# Antibody variants against the doublecortin domain of mouse retinitis pigmentosa 1-like 1 protein

Target sequence: KKITFLKRGDPQFAGVRLAVHQRTFKTFSSLMDELSQRMPLSFGVRSVTTPRGLHGLSALEQLQDGGCYLCSDRKPPKTSREPGR

Starting antibody Fv: VH: EVQLLESGGGLVQPGGSLRLSCAASGFTISDDSMSWVRQAPGKGLEWVSSIRPGDGSTYYADSVKGRFTISRDNSKNTLYLQMNSLRAEDTAVYYCARRRPFGYSPGGGMDVWGQGTTVTVSS VL: QAVLTQPASLSASPGASASLTCTLRSGFSVGYYQMYWYQQKPGSPPQYLLRYFTDSVKQQGSGVPSRFSGSKDASANAGILLISGLQSEDEADYYCMIWHPTKYVFGGGTKLTVL

The predicted pose of the binder on its target:
């Protein structure tokens, strides 16, 4: 899958294009760490959402080939509390 | 205090094998990214391999891929580097290093290093 | 492949500033990379200094004096480590590093001499 990741709220950042498959990433957390290296976010990538920001992603299977997703260093839009850092 | 201690270096002939260990204290090794970085005598730093926190995704430099295997034993809080088919150019001091996730202070960089263990590959 | 190039050596006087460059090979833009910097003194392991992406996205390593700072020169496609108020203990080798999928890449290192 070829996927484009954009920085939420920064249209000047051209984004990160990645080939996402089992040989490159085993888990979503590994993908988020990769994106954190490549995006200028103070606390790294903490959420990946659909383009309108309405739905947070947490699994590689949710990514669609040719898809475009937003990254933020804010917590995901889910209502449940996350484990402490 | 956070410490890393490498061991297992030594003299080995070309084609031989060694297993390096890196004992971690002061933190849980599976929470952070761990790396091996080597330095040949009089030369610069060369990244060898990394293992990600949690699921343990592994990455290797092209020069060692297929010959070296990074792993960890969470019950012993220890990182390993299995080195097979060793060559003279693998001669170096091998460091292990910790990288915490972004969001920590500090985070993202290799913020803790061991003192290194020396591997010499010679006839 | 991504390649980082550093000058082999640099000299500067005590109290002055040193500007250590780390140039990324053409075809890759330094603006898309977190640049990491390490110091290494003879006989010792490297020590983490800082990381720099932008002026708003950067972080000093633990206990690293503020006289060490990062920046980038986009026209030279380079990261920069600035050391101000040079002291004799700053004499060391300095390495830059990036992550480029799926590999860390170190520069070749710069030996800084403080005369």
């Amino acid at each position: 899958k070829k996927i484009t990741f954009l920085k939420r709220g920064d249209p000047q950042f051209a984004g990160v294009r990645l080939a996402v498959h089992q040989r490159t990433f085993k888990t979503f957390s590994s993908l988020m760490d990769e994106l954190s290296q490549r995006m200028p976010l103070s606390f790294g990538v903490r959420s990946v959402t659909t383009p309108r920001g309405l739905h947070g992603l947490s699994a590689l299977e949710q990514l669609q080939d040719g898809g475009c997703y937003l990254c933020s260093d804010r917590k995901p839009p889910k209502t449940s509390r996350e484990p402490g850092r | 205090e956070v410490q890393l201690l490498e061991s297992g270096g030594g003299l080995v002939q070309p084609g031989g094998s060694l297993r390096l260990s890196c004992a971690a204290s002061g933190f849980t090794i599976s929470d952070d990214s761990m790396s091996w970085v080597r330095q040949a005598p009089g030369k610069g730093l060369e990244w060898v391999s990394s293992i990600r926190p949690g699921d343990g995704s592994t990455y290797y430099a092209d020069s060692v891929k297929g010959r070296f295997t990074i792993s960890r034993d969470n019950s012993k809080n220890t990182l390993y580097l299995q080195m097979n088919s060793l060559r003279a150019e693998d001669t170096a001091v091998y460091y292990c290093a910790r990288r915490r996730p972004f969001g920590y202070s500090p985070g993202g960089g290799m913020d803790v290093w061991g003192q290194g263990t020396t591997v010499t590959v010679s006839s | 492949q991504a390649v980082l190039t550093q000058p082999a050596s640099l000299s500067a006087s005590p109290g002055a500033s040193a500007s250590l460059t780390c140039t990324l090979r053409s075809g890759f833009s330094v603006g898309y990379y977190q640049m990491y910097w390490y110091q290494q003194k003879p006989g010792s392991p490297p020590q983490y200094l800082l990381r720099y992406f932008t002026d708003s996205v950067k972080q000093q390593g633990s206990g690293v004096p503020s006289r060490f700072s990062g920046s980038k020169d986009a026209s030279a496609n380079a990261g920069i480590l600035l050391i101000s108020g040079l002291q004799s203990e700053d004499e060391a080798d300095y390495y830059c590093m990036i992550w480029h999928p799926t590999k860390y890449v170190f520069g070749g290192g710069t030996k800084l001499t403080v005369l």

## The site

The antibody faces a target helix bearing Asp33, Glu34, Gln37 and Arg38, flanked by loops around Lys26 and Pro40. Heavy Arg52 and heavy Arg99 meet the acidic side chains, while aromatic residues cover the helix end and the following loop.

Antibody residues are marked heavy or light and numbered sequentially along each chain; unmarked residues belong to the target. All structures are predictions, and every outcome is computed from them rather than measured. Each mutant is made from and compared with the incumbent, the best design so far.

## Heavy Phe102Thr + light Phe53Trp

Heavy Phe102 lies against target Ser36, Gln37 and Gly44, and light Phe53 covers Arg38, Met39 and Pro40. The mutant ranks better and becomes the incumbent.

Heavy Thr102 keeps only Gly44, while the larger light Trp53 extends to Gln37, which heavy Arg52 and heavy Arg99 now also reach. Reorganization around Gln37 may explain the gain, but neither replacement can take sole credit.

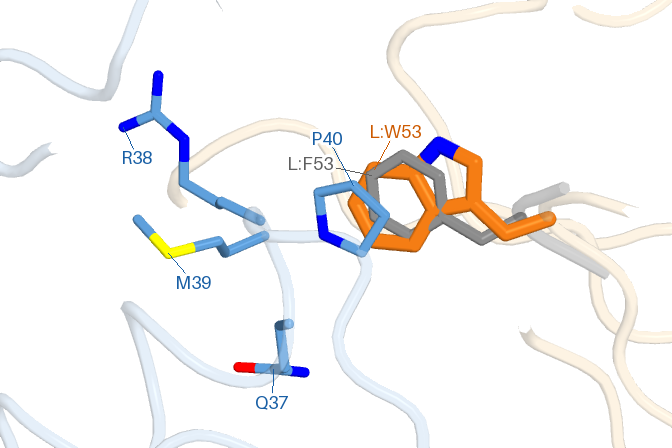
Light Phe53Trp, with the old side chain gray, the new one orange, and target Gln37, Arg38, Met39 and Pro40 blue. Here and below, any dashes link polar atoms that lie close in one sampled model; a bond that most other predictions lack is treated as absent in the text.

## Heavy Pro53Tyr + light Trp53Phe

Heavy Pro53 grazes target Ser30 and Asp33; light Trp53 spans Gln37 to Pro40. The ranking is essentially unchanged, so the incumbent stays.

Heavy Tyr53 rests on Asp33, while light Phe53 gives up Gln37. These changes may offset each other, or both may matter little.

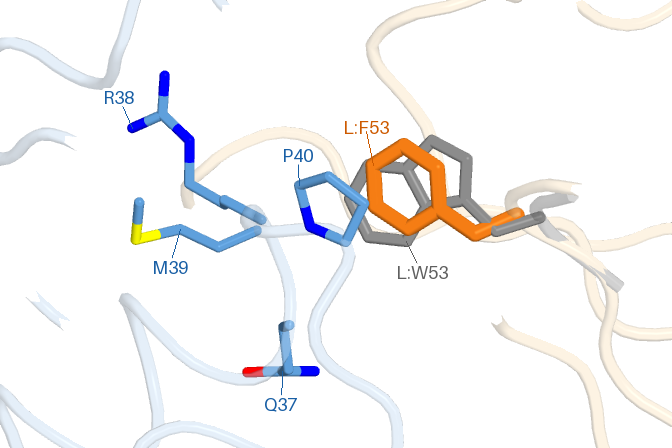
Light Trp53Phe beside target Gln37 through Pro40.

## Light Trp99Tyr

Light Trp99 hydrogen-bonds to target Glu34 and lies against both it and Gln37. The predicted effect is neutral, and tryptophan remains.

Tyrosine, another aromatic hydrogen-bond donor, makes the same contacts, which probably explains the tie. Heavy Arg52 loses its Asp33 salt bridge but picks up Thr24 and Phe25.

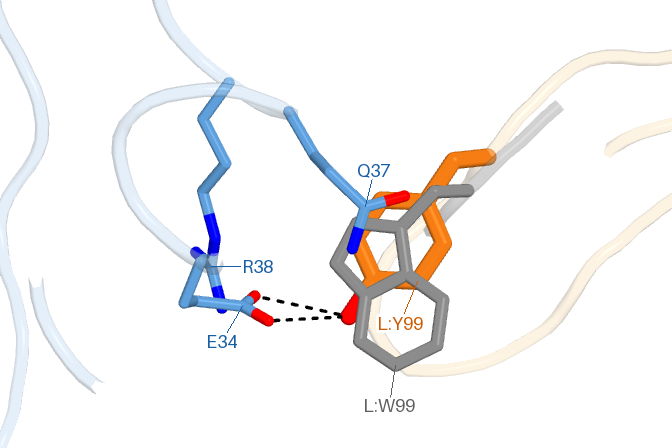
Light Trp99Tyr with target Glu34, Gln37 and Arg38.

## Heavy Ser57Gly + light Trp53Met

Heavy Ser57 brushes target Thr24 to Lys26 and Ser30, and light Trp53 covers Gln37 to Pro40. The modelled interface deteriorates sharply, and the pair is dropped.

Heavy Gly57 has no stable contact, light Met53 keeps just Met39 and Pro40, and heavy Arg52 loses its salt bridges. Glycine may loosen the loop carrying that arginine, though the lost light-chain packing could also contribute.

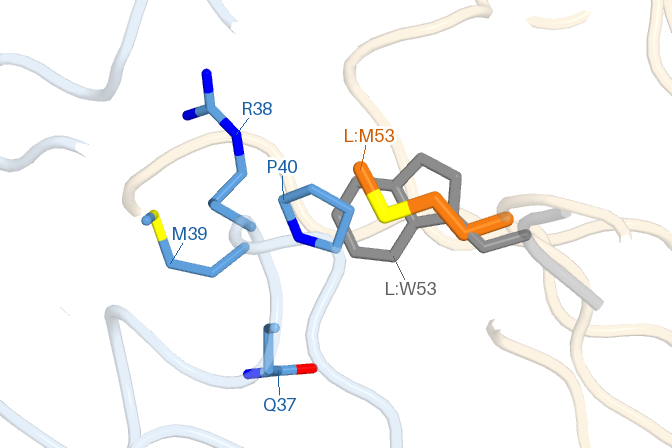
Light Trp53Met beside target Gln37 through Pro40.

## Heavy Gly103Leu + light Tyr104Asn

Heavy Gly103 only skims target Phe43, whereas light Tyr104 hydrogen-bonds to Gln37. This mutant ranks far worse and is discarded.

No reliable pose emerges, so contacts cannot explain the result. Leucine might crowd a loop that needs glycine, and asparagine might be too short to reach Gln37.

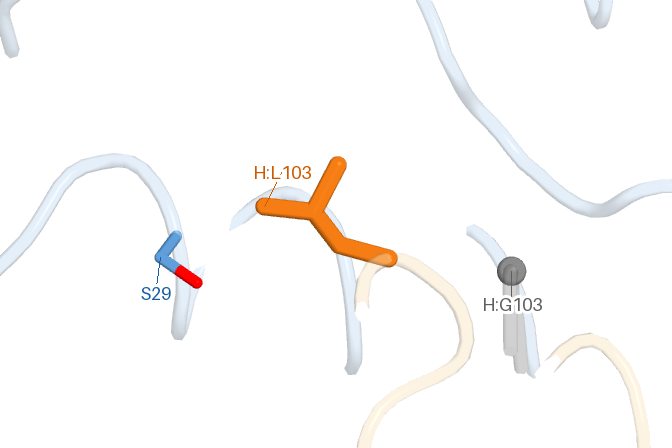
Heavy Gly103Leu with target Ser29, the old binder overlaid on the new pose.

## Heavy Arg99His + light Trp53Met

Heavy Arg99 forms a salt bridge with target Asp33 and touches Gln37; light Trp53 lies along Gln37 to Pro40. The mutant ranks about level with the incumbent, which stays.

Heavy His99 makes no lasting contact, but the pose shifts: heavy Tyr59 bonds to Asp33, heavy Asp32 pairs with Arg81, and light Met53 covers Arg38 to Pro40. This rearrangement may compensate for the missing arginine.

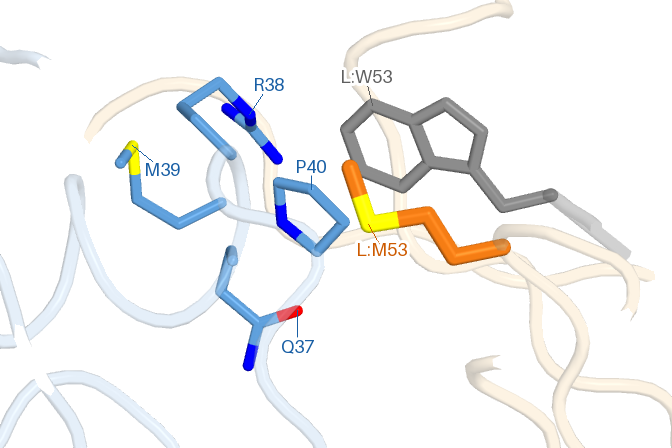
Light Trp53Met with target Gln37, Arg38, Met39 and Pro40.

## Heavy Arg52His + heavy Pro53His

Heavy Arg52 bridges target Asp33 and Glu34, touches Ser30 and hydrogen-bonds to Gln37, while heavy Pro53 makes only glancing contact. The pair is computed to be strongly unfavorable and is not kept.

The antibody cannot be placed with confidence. Histidine, shorter and mostly uncharged, plausibly cannot stand in for arginine at the acidic patch, but losing proline may also reshape the loop.

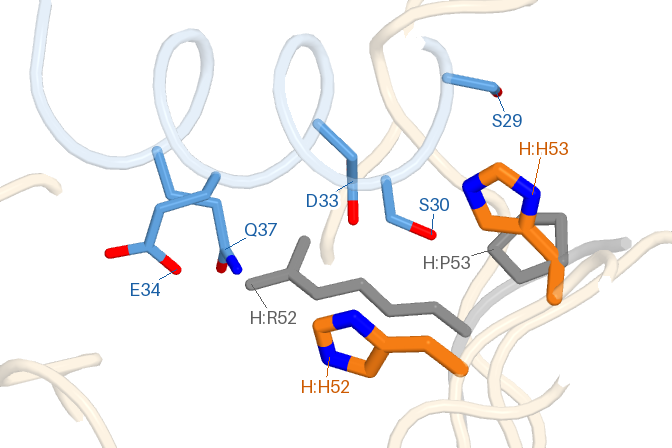
Heavy Arg52His + heavy Pro53His with target Ser29, Ser30, Asp33, Glu34 and Gln37.

## Light Tyr32Gln + light Gln34Tyr

Neither old residue contacts the target consistently in the incumbent. The modelled interface improves, and both replacements carry forward.

Light Tyr34 settles against target Gln37 and hydrogen-bonds to the Leu41 backbone, while light Gln32 merely grazes Phe13. Light Arg51 gains a bond to the Ser42 backbone as light Trp53 leaves Gln37. Tyrosine's reach and hydroxyl offer a plausible explanation, although neither replacement is tested alone.

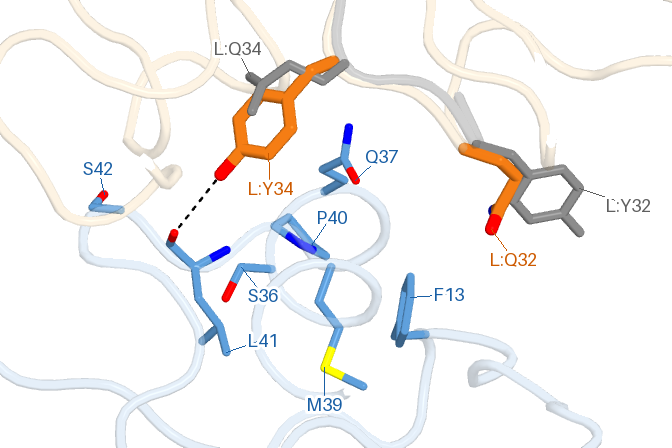
Light Tyr32Gln + light Gln34Tyr with target residues including Phe13, Gln37 and Leu41, the old binder overlaid on the new pose.

## Light Trp99His

Light Trp99 still bonds to target Glu34 and touches Gln37. The mutant is expected to be a stronger binder and becomes the incumbent.

Histidine preserves these contacts and adds Arg38. Heavy Ser57 and heavy Tyr59 gain bonds to the backbone at Lys26 and Thr24, respectively, although some contacts elsewhere disappear. The smaller ring may let the antibody seat more snugly while still bonding to Glu34.

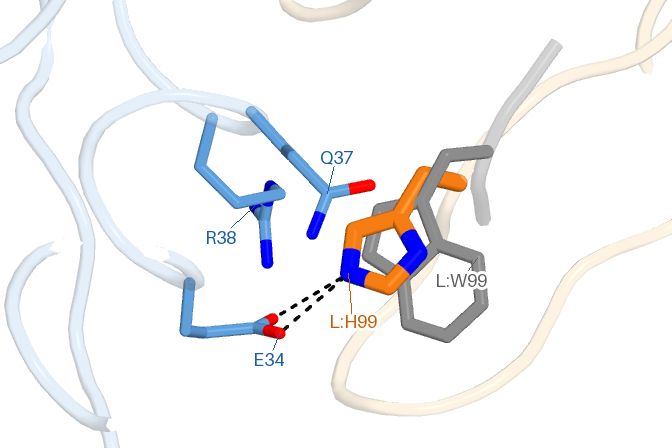
Light Trp99His with target Glu34, Gln37 and Arg38.

## Heavy Arg52Tyr + heavy Thr102Phe

Heavy Arg52 pairs with target Asp33 and Glu34; heavy Thr102 now bonds to the Ser36 backbone and touches Gly44. The predicted effect is strongly negative, so the incumbent stands.

Heavy Tyr52 hydrogen-bonds to Asp33 but cannot form salt bridges. Heavy Phe102 packs more broadly without the backbone bond, and heavy Asp55 loses Lys26 and Thr27. The extra packing apparently cannot repay the lost polar contacts.

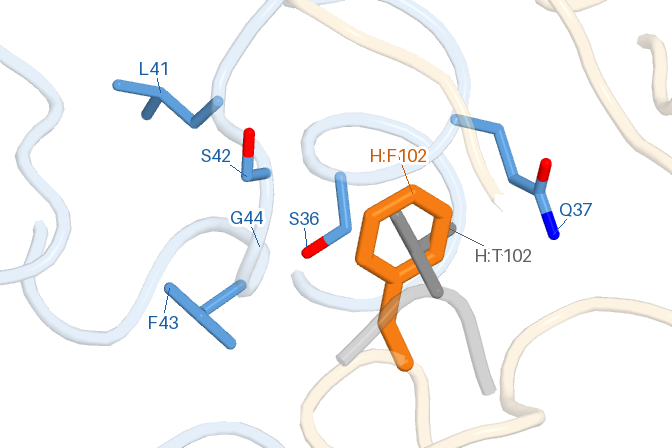
Heavy Thr102Phe with target Ser36, Gln37 and Leu41 through Gly44.

## Light His99Tyr

Light His99 bonds to target Glu34 and sits against Glu34, Gln37 and Arg38. Tyrosine ranks worse, and histidine stays.

The local contacts survive, but heavy Arg52 loses its Asp33 salt bridge, as it does in the earlier light Tyr99 mutant. The cost therefore seems indirect, with histidine perhaps fitting better than either larger ring.

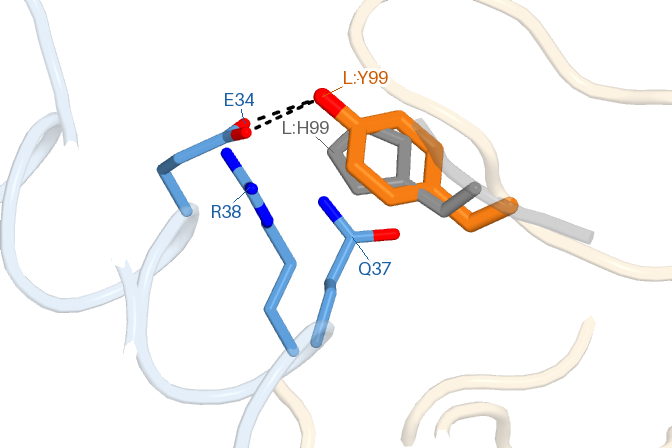
Light His99Tyr with target Glu34, Gln37 and Arg38.

## Heavy Ser57Asn + heavy Arg99Lys

Heavy Ser57 bonds to the target's Lys26 backbone, and heavy Arg99 pairs with Asp33 and touches Gln37. The replacements are computed to be unfavorable and are dropped.

Heavy Asn57 adds a bond to the Arg23 backbone, but heavy Lys99 bonds to Gln37 without bridging to Asp33. Heavy Lys65 also approaches the like-charged Arg23. Poorer electrostatics may outweigh the new hydrogen bonds.

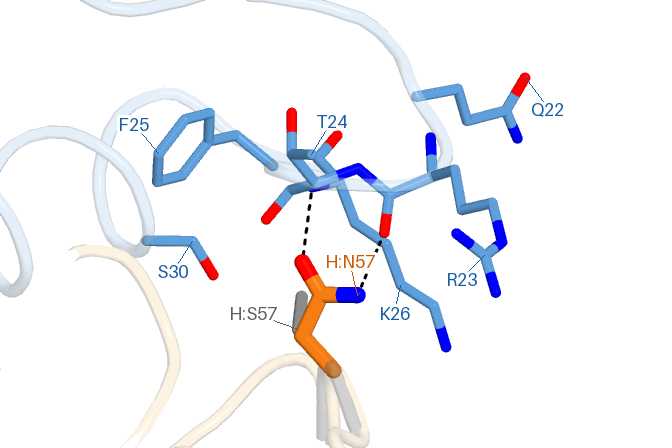
Heavy Ser57Asn with target Gln22 through Lys26 and Ser30.

## Heavy Ser57Thr + light Tyr33Asp

Heavy Ser57 holds the target's Lys26 backbone, while light Tyr33 just brushes Arg38. A much weaker binder is expected, and the incumbent remains.

The pose is too uncertain for contacts to supply a reason. Threonine's branch might crowd the site, or light Tyr33 might support its own loop in a way aspartate cannot.

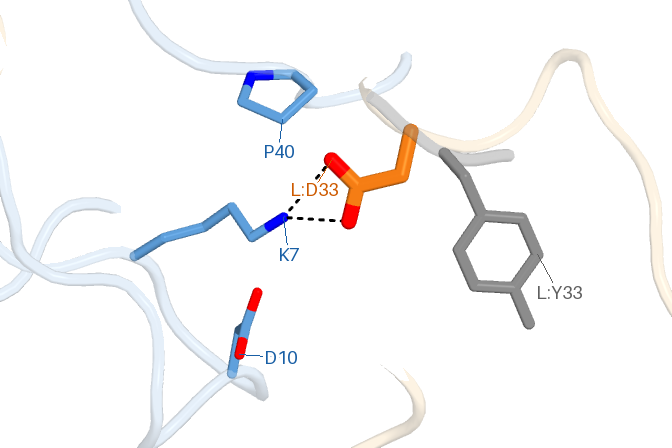
Light Tyr33Asp with target Lys7, Asp10 and Pro40, the old binder overlaid on the new pose.

## Light Trp53Phe

Light Trp53 now covers target Phe13, Arg38, Met39 and Pro40. The ranking hardly moves, so tryptophan is retained.

Phenylalanine keeps Phe13 and Pro40, suggesting that the smaller ring covers this nonpolar patch adequately.

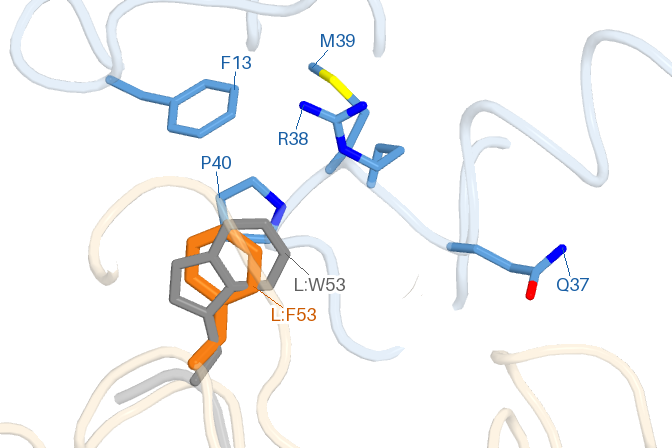
Light Trp53Phe with target Phe13 and Gln37 through Pro40.

## Heavy Ser57Trp + heavy Gly103Val

Heavy Ser57 bonds to the target's Lys26 backbone, and heavy Gly103 skims Ser42 to Gly44. The modelled interface deteriorates greatly, and neither replacement is kept.

Heavy Trp57 lies on Arg23 instead, heavy Val103 grazes Phe43 and Arg46, and heavy Arg52 loses its Asp33 salt bridge. Added bulk at either position may push the heavy loops out of place.

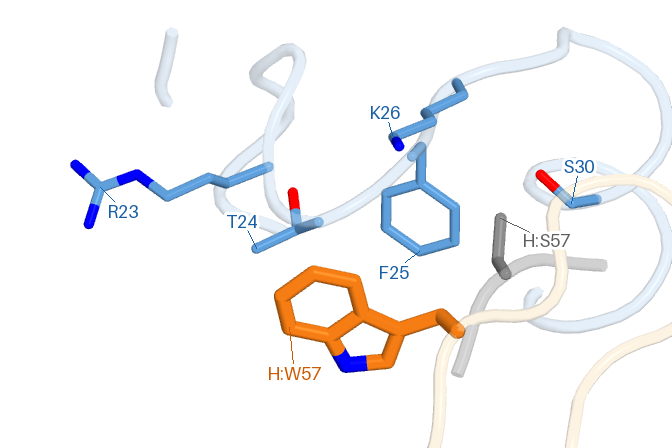
Heavy Ser57Trp with target Arg23 through Lys26 and Ser30.

## The resulting design

The best design carries heavy Phe102Thr + light Tyr32Gln + light Gln34Tyr + light Phe53Trp + light Trp99His. It ranks far better than the start, and its interface is predicted with confidence.

Final sequence: VH: EVQLLESGGGLVQPGGSLRLSCAASGFTISDDSMSWVRQAPGKGLEWVSSIRPGDGSTYYADSVKGRFTISRDNSKNTLYLQMNSLRAEDTAVYYCARRRPTGYSPGGGMDVWGQGTTVTVSS VL: QAVLTQPASLSASPGASASLTCTLRSGFSVGQYYMYWYQQKPGSPPQYLLRYWTDSVKQQGSGVPSRFSGSKDASANAGILLISGLQSEDEADYYCMIHHPTKYVFGGGTKLTVL

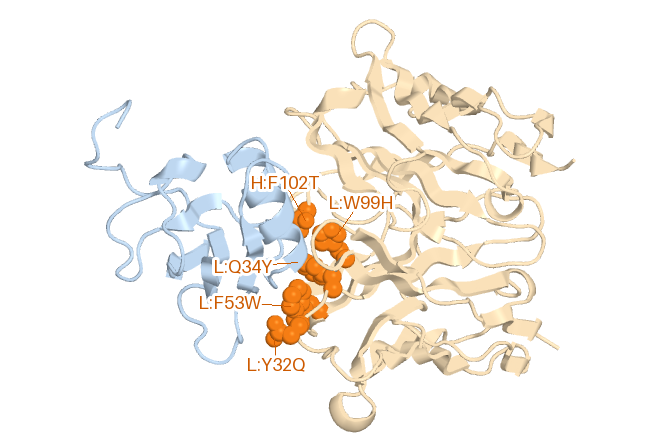
The whole complex, with the target pale blue, the antibody pale orange, and side chains that differ from the start as orange spheres.

## What this target wants

The predictions favor arginine at heavy 52, facing target Asp33 and Glu34. Heavy Arg99 reinforces that pairing, although a shifted pose can do without it. They also favor a compact hydrogen-bonding ring at light 99, where histidine outranks tryptophan and tyrosine in single replacements.

Around target Gln37 and the following loop, the best model combines packing with hydroxyl groups from light Tyr34, light Tyr104 and heavy Thr102, though the evidence comes from paired replacements. Over Pro40, tryptophan or phenylalanine serves at light 53. On the other flank, heavy Asp55, heavy Ser57 and heavy Tyr59 hydrogen-bond to the target loop from Thr24 to Thr27.

The predictions argue against removing the charge at heavy 52, replacing the small, polar heavy Ser57, enlarging heavy Gly103, or exchanging light Tyr33 or light Tyr104 for short polar residues. Each of these warnings rests on double mutants, so the individual costs remain uncertain.